Mutations in a minibinder against an ester cyclase

The target was an ester cyclase from an Actinomycetes bacterium, or possibly one domain of it: MPESVAASHLREVLDALSAHDLDRVGDVVDEKFEFMDVGGGDTVHSRDEWRAFCDVFVTAFPDLTQEVQLLVDAGEYAFAEVVARGTHTGPLATPEGDIGPTGRTIEVPFCVVMHARDGLLVDGREYYDAATLLRQLGLASD

The starting design was an 83-residue minibinder: SKMSLEEKLEVVEKLYEIAKRLMPEEVAEKLKKLMEKVVEEGTLKYIKEMDELVKEEVKKNGTVENQFKAFKFLLEALAEDEN

Backbone model:
């Protein structure tokens, strides 16, 4: 059985991120794509901002990979349980300024929900424990 | 596009597979029953009971907390989907 557009496009976004291909991450989202990074507290309001958001992570982690643990096809919505892995060897841009490379590795479980309409992703959000990410980078006490 | 009840229950079953890995089996089984009711009745009234059920698991582990938030978001969308 063929996957829904939401599930197919969510897979494409995750694959594109693992390939560090910013054109591909943008090709499947609407021009006015709305995305909420709940873990990091950031919001995206367009395809261009979405590409820029993704660029932050592939720049900070040039070896970034996205390992899908499970993907759930829910019609117009799709949910994925993912583990992000990488080595912090590039600058990590934040609203408070750039965090210089720490050389540390991350292994961060997150989940993402994407919503498709008219053949494109129109909104989405991701959830992860920001404290875990900061601790792994050596930027927060544990 | 509208999902049938059968399709919504299949989603619940997959969310249950995740829950079994994140929390004690007894808690995951009770959570599945509540998620089924959410989609069967098309109602958000069981969300508060779900919160109470998993409260201790959420406190112990930020990953469980965040994945449960994603569960709720998806279930709310499914409950609002008209058959």
């Amino acid at each position: 059985m063929p996957e829904s557009v939401a599930a197919s496009h969510l897979r494409e976004v995750l694959d594109a991120l693992s390939a560090h291909d910013l054109d591909r991450v943008g090709d499947v989202v609407d021009e006015k794509f709305e995305f909420m990074d709940v873990g990091g507290g950031d919001t995206v309001h367009s395809r261009d901002e979405w590409r820029a958001f993704c660029d932050v992570f592939v720049t900070a982690f040039p070896d970034l990979t996205q390992e899908v643990q499970l993907l759930v096809d829910a019609g117009e919505y799709a949910f994925a349980e993912v583990v992000a892995r990488g080595t912090h060897t590039g600058p990590l841009a934040t609203p408070e300024g750039d965090i210089g490379p720490t050389g540390r590795t991350i292994e961060v479980p997150f989940c993402v929900v994407m919503h498709a309409r008219d053949g494109l992703l129109v909104d989405g959000r991701e959830y992860y424990d920001a404290a875990t990410l900061l601790r792994q980078l050596g930027l927060a006490s544990d | 596009s509208k999902m049938s009840l059968e399709e919504k229950l299949e989603v619940v079953e997959k969310l249950y597979e995740i829950a079994k890995r994140l929390m004690p089996e007894e808690v995951a089984e009770k959570l599945k029953k509540l998620m089924e009711k959410v989609v069967e009745e098309g109602t958000l009234k069981y969300i508060k009971e779900m919160d109470e059920l998993v409260k201790e698991e959420v406190k112990k582990n930020g990953t469980v907390e965040n994945q449960f938030k994603a569960f709720k978001f998806l279930l709310e969308a499914l409950a609002e989907d008209e058959n």

The site lay mostly on the target's strands, where L70, V72, A74, Y77, F79, C111, V113 and Y127 offered a largely nonpolar surface alongside the charged E81 and R125. The binder covered it with helices 1 and 4, and its N-terminal loop reached the target's G75 and E76. All structures and binding effects described here are computed predictions, however plausible, and none was measured. Each trial mutated the best design so far, called the incumbent, and was compared with it.

The first trial made G62P in helix 4, and it came out ahead in the prediction. Glycine had only grazed the target's D129, whereas proline packed against it. Binder I18 also gained contact with target E81, while binder Q67 lost its packing and hydrogen bond there. Proline often suits the start of a helix, so it may have helped by stiffening the backbone as well as by adding surface. G62P was carried forward.

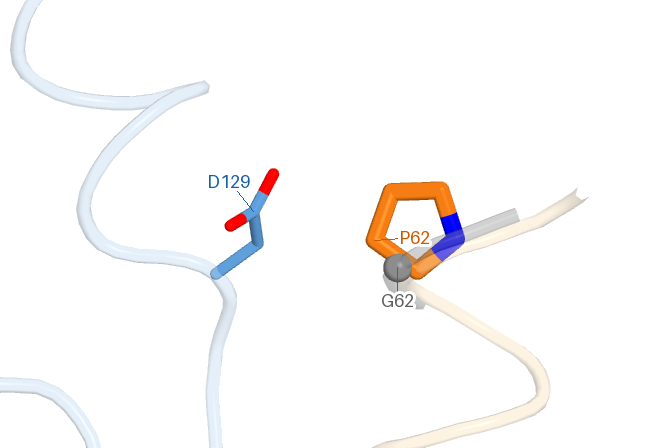
G62P beside target D129, with the old side chain in gray, the new one in orange and target residues in blue. Throughout, dashed lines are the polar contacts of just the one model drawn; the description keeps to bonds found in a majority of the models.

With Q67F, also in helix 4, predicted binding was stronger. The glutamine had been packing against target C111 alone. Phenylalanine kept that contact and extended to E81, P109 and F110, and binder L74 gained contact with target F79. The ring probably filled a mostly nonpolar patch that the flexible amide had left underused. F67 joined the incumbent.

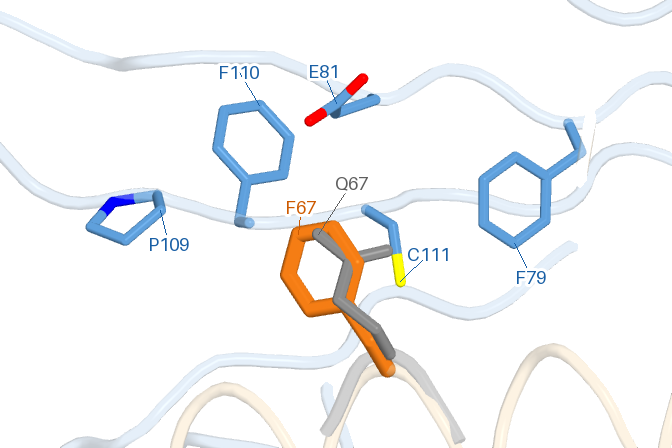
Q67F with target F79, E81, P109, F110 and C111.

F73Y, further along helix 4, left the prediction about level. Tyrosine lay against the target's V113 and R125 as phenylalanine had, but no longer touched Y77. Either ring appeared to serve, with no evident benefit from the hydroxyl, and the incumbent kept F73.

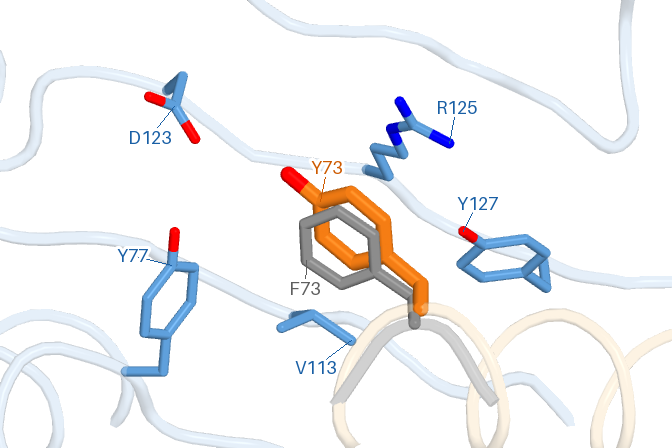
F73Y with target Y77, V113, D123, R125 and Y127.

I18H, in helix 1, was strongly disfavored by the calculation. Isoleucine had packed against target L70, F79 and E81. Histidine still touched L70 and E81 and even formed a hydrogen bond to the glutamate, but it lost F79, as did binder L74. The new bond apparently could not repay the cost of putting a polar ring into hydrophobic packing. I18 stayed.

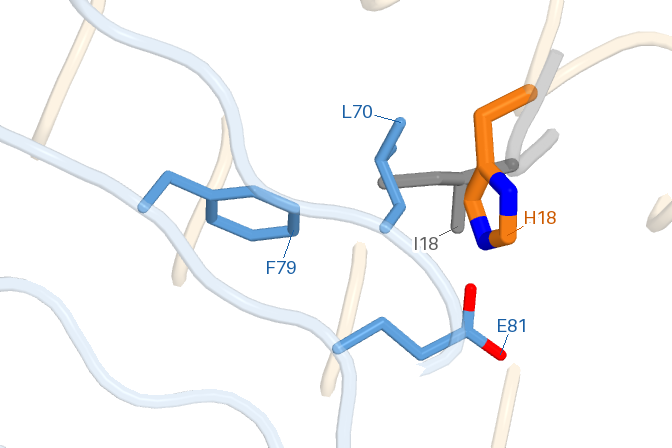
I18H with target L70, F79 and E81.

K14R, a turn earlier in helix 1, made little difference to predicted binding. Lysine had rested on target V72, and arginine reached L70 as well. Both side chains can lay their aliphatic stems on a nonpolar surface while leaving the charge in solvent, which may explain the tie. The mutation was not kept.

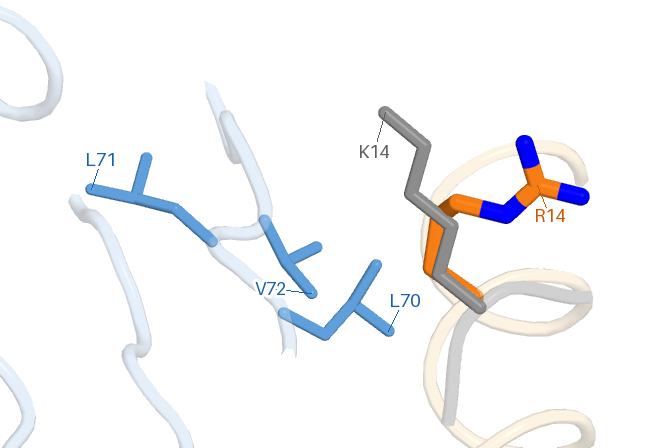
K14R with target L70, L71 and V72.

The calculation had no clear preference when R21K was tried in helix 1. Lysine formed the same salt bridge to target E81 that arginine had, suggesting that a positive charge within reach mattered more than the group carrying it. R21 remained in place.

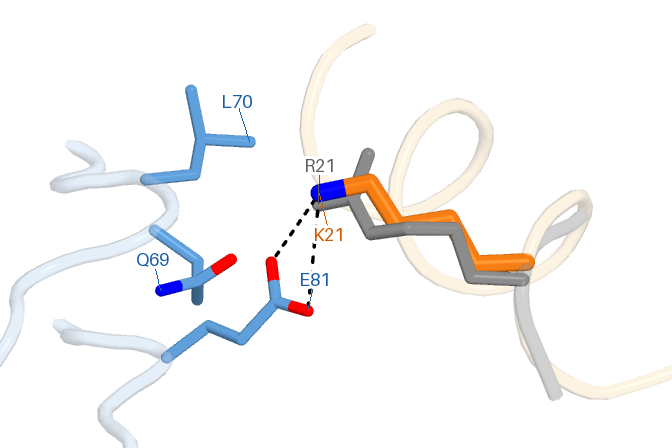
R21K with target Q69, L70 and E81.

The next trial combined S1A/E7D/L74Q and came out far behind in the prediction. The variant could not be placed on the target with confidence, so its contacts were unknown. In the incumbent, S1 had only brushed target E76 and E7 had made no consistent contact, whereas L74 in helix 4 had packed against target A74, Y77 and F79. A polar amide among those nonpolar neighbors was the likeliest cause, although the mutations were not tested separately. All three were dropped.

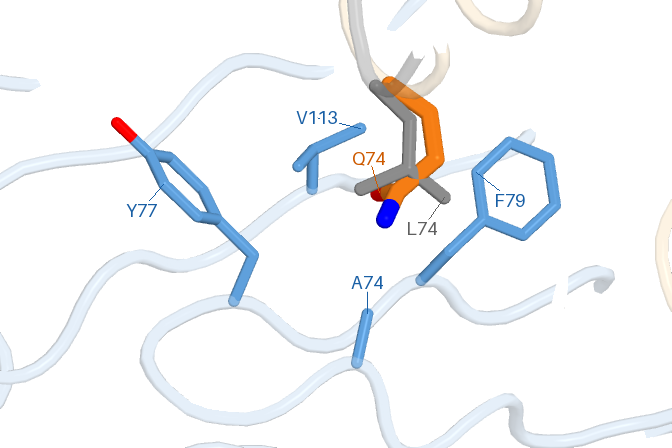
L74Q, with the variant laid onto the earlier design's pose, beside target A74, Y77, F79 and V113.

N66Q/F68Y/F73Y, all in helix 4, was favored by the calculation. Like the asparagine before it, Q66 packed against target Y127 and Y128, but the longer side chain also formed a hydrogen bond to the Y128 backbone. Position 68 had no lasting contact with the target as either residue, and Y73 again touched V113 and R125 while giving up Y77. Since F73Y alone had been neutral, the new hydrogen bond was a plausible source of the gain, but an indirect effect of Y68 or of the combination could not be excluded. All three mutations entered the incumbent.

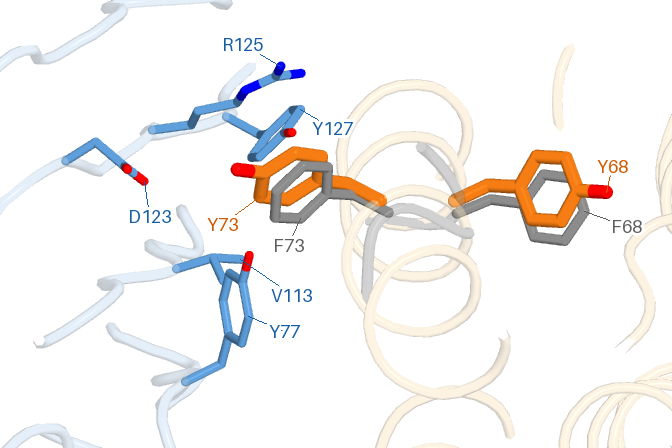
F73Y and F68Y, with target Y77, V113, D123, R125 and Y127.

Predicted binding was weaker with F67Y. Tyrosine retained the helix 4 ring's contacts with target E81, F110 and C111 and added a hydrogen bond to E81, but it lost P109. Accommodating the hydroxyl may have shifted the ring away from its best fit, and taking a hydroxyl out of water has a cost of its own. The incumbent kept F67.

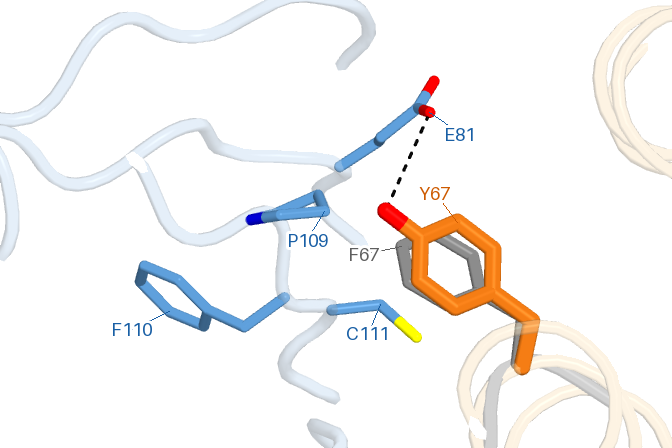
F67Y with target E81, P109, F110 and C111.

Y73N fell far behind in the prediction. The tyrosine had covered target V113 and R125, and asparagine gave up both for a hydrogen bond to Y127. Given that phenylalanine and tyrosine had performed alike, this part of helix 4 seemed to need a broad ring, which a short amide could not replace. Y73 was retained.

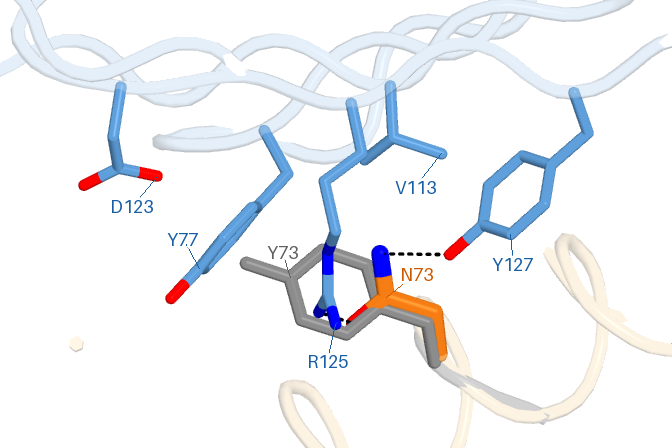
Y73N with target Y77, V113, D123, R125 and Y127.

M3L, in the N-terminal loop, was neither favored nor disfavored by the calculation. Leucine packed against target A74 and G75 just as methionine had. Those small residues presumably offered a shallow surface that either hydrophobic side chain could cover. M3 stayed.

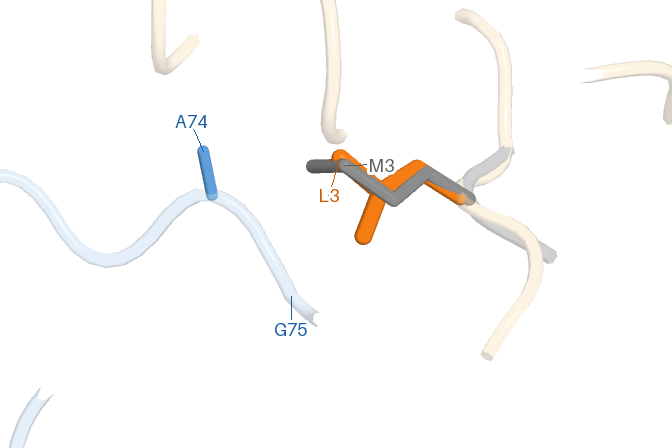
M3L with target A74 and G75.

After S1R, at the tip of the same loop, predicted binding was essentially unchanged. Serine had lain against target E76 in this incumbent, and arginine made only glancing contact with it. The opposite charges produced no salt bridge, perhaps because a chain end is mobile and well solvated. The mutation was set aside.

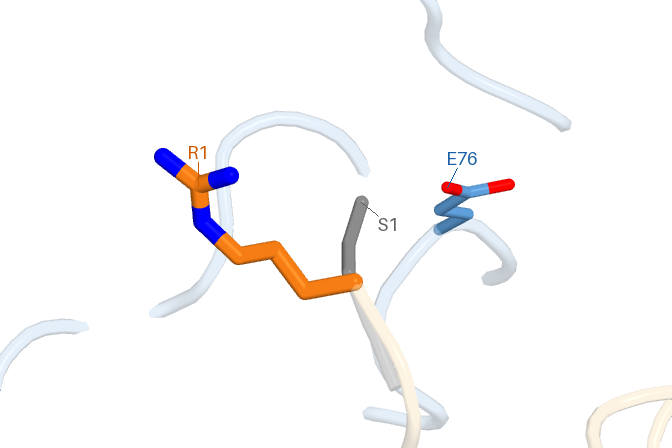
S1R with target E76.

A70I, in the middle of helix 4, made predicted binding much weaker. Alanine had sat against target F79 and Y127. Isoleucine touched these and also C111, V112 and V113, but the neighboring binder residue F71 lost its contact with F79. The longer list of contacts probably reflected crowding, with the branched side chain wedging the helix away from the strands where a methyl group had fitted. A70 was kept.

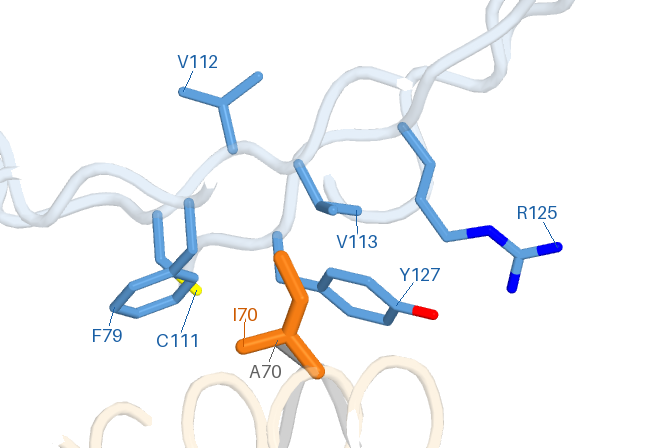
A70I with target F79, C111, V112, V113, R125 and Y127.

D81E, in the binder's C-terminal loop, finished about even in the prediction. Neither aspartate nor glutamate made a persistent contact with the target, as might be expected of a conservative swap away from the interface. The incumbent was unchanged.

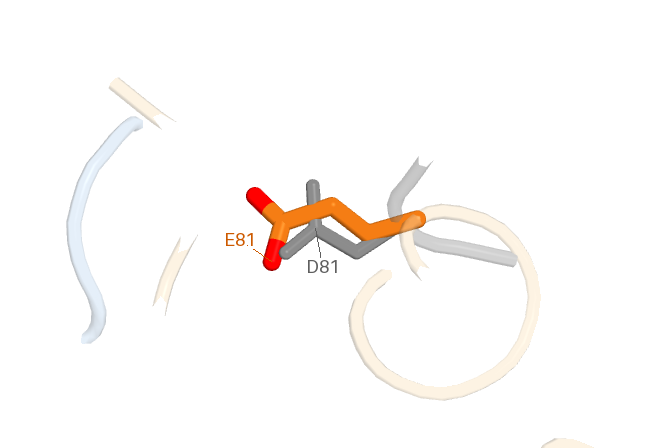
D81E, with no target residue close enough to be drawn.

The calculation strongly disfavored M3N/K14F/R21E. No reliable binding pose emerged, so only the former contacts could be examined. In the incumbent, M3 had packed against target A74 and G75, K14 against L70 and V72, and R21 had formed the salt bridge to E81. R21E would have turned that attraction into repulsion, M3N removed a hydrophobic side chain, and K14F replaced a flexible stem with a rigid ring. Any of these could have contributed, and none was carried forward.

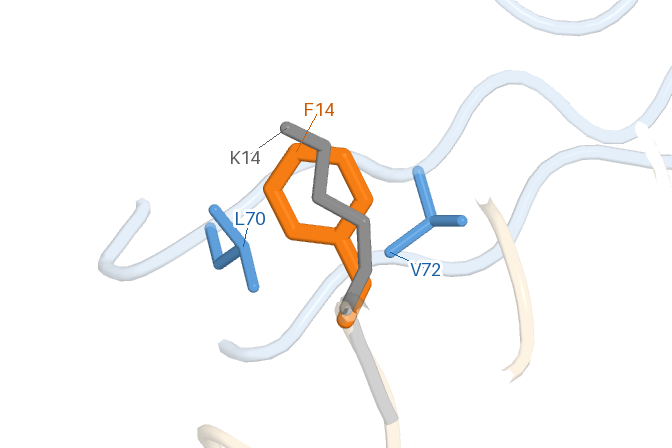
K14F, with the variant laid onto the earlier design's pose, beside target L70 and V72.

With I18M in helix 1, predicted binding stayed about the same. Methionine preserved isoleucine's packing against target L70, F79 and E81, while binder A70 exchanged its contact with F79 for one with C111. Set beside the histidine result, this suggested that position 18 needed nonpolar character more than one exact shape. The incumbent kept I18.

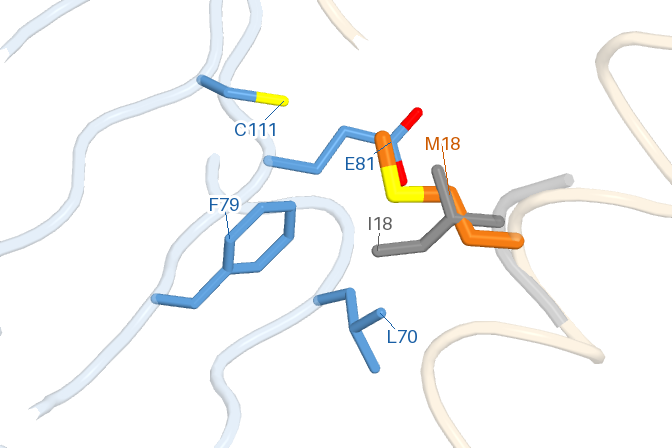
I18M with target L70, F79, E81 and C111.

The best design overall carried G62P/N66Q/Q67F/F68Y/F73Y, all in helix 4. It came out far ahead of the starting design in the prediction, and its interface was modelled with confidence.

The final sequence was: SKMSLEEKLEVVEKLYEIAKRLMPEEVAEKLKKLMEKVVEEGTLKYIKEMDELVKEEVKKNPTVEQFYKAFKYLLEALAEDEN

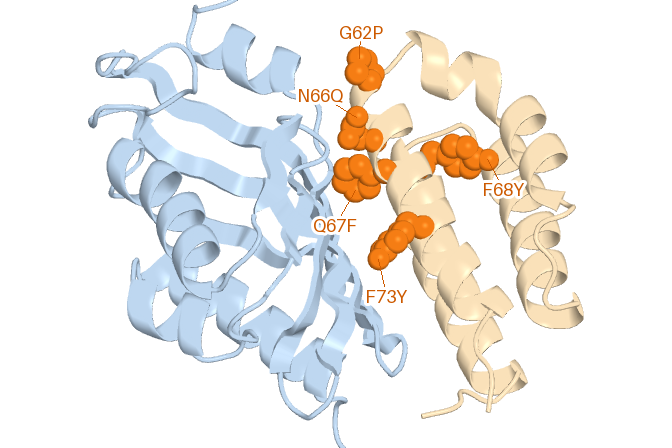
The final complex, with the target in pale blue, the binder in pale orange and the side chains that differ from the start as orange spheres.

Taken together, the predictions favored a binder that laid well-fitted nonpolar side chains across the target's strands. On helix 4, that meant phenylalanine at 67 against target P109, F110 and C111, a small alanine at 70 against F79 and Y127, and phenylalanine or tyrosine at 73 over V113 and R125. Binder F71 and L74 completed the packing around target F79, though the case for leucine rested on a combined trial. Proline at 62 was favored beside target D129, and glutamine at 66, bonding to the target's Y128 backbone, belonged to a favored combination. On helix 1, the predictions favored isoleucine or methionine at 18 against target L70 and F79, and accepted lysine or arginine both at 14 over V72 and at 21 opposite E81. Methionine or leucine served at position 3, while the single swaps at positions 1 and 81 mattered little.

The calculation disfavored extra bulk at binder position 70 and, less conclusively, a polar residue at 74 or a negative charge at 21. It also consistently disfavored trading nonpolar packing for a hydrogen bond: H18, Y67 and N73 each made a new bond to the target, and each came out behind in the prediction.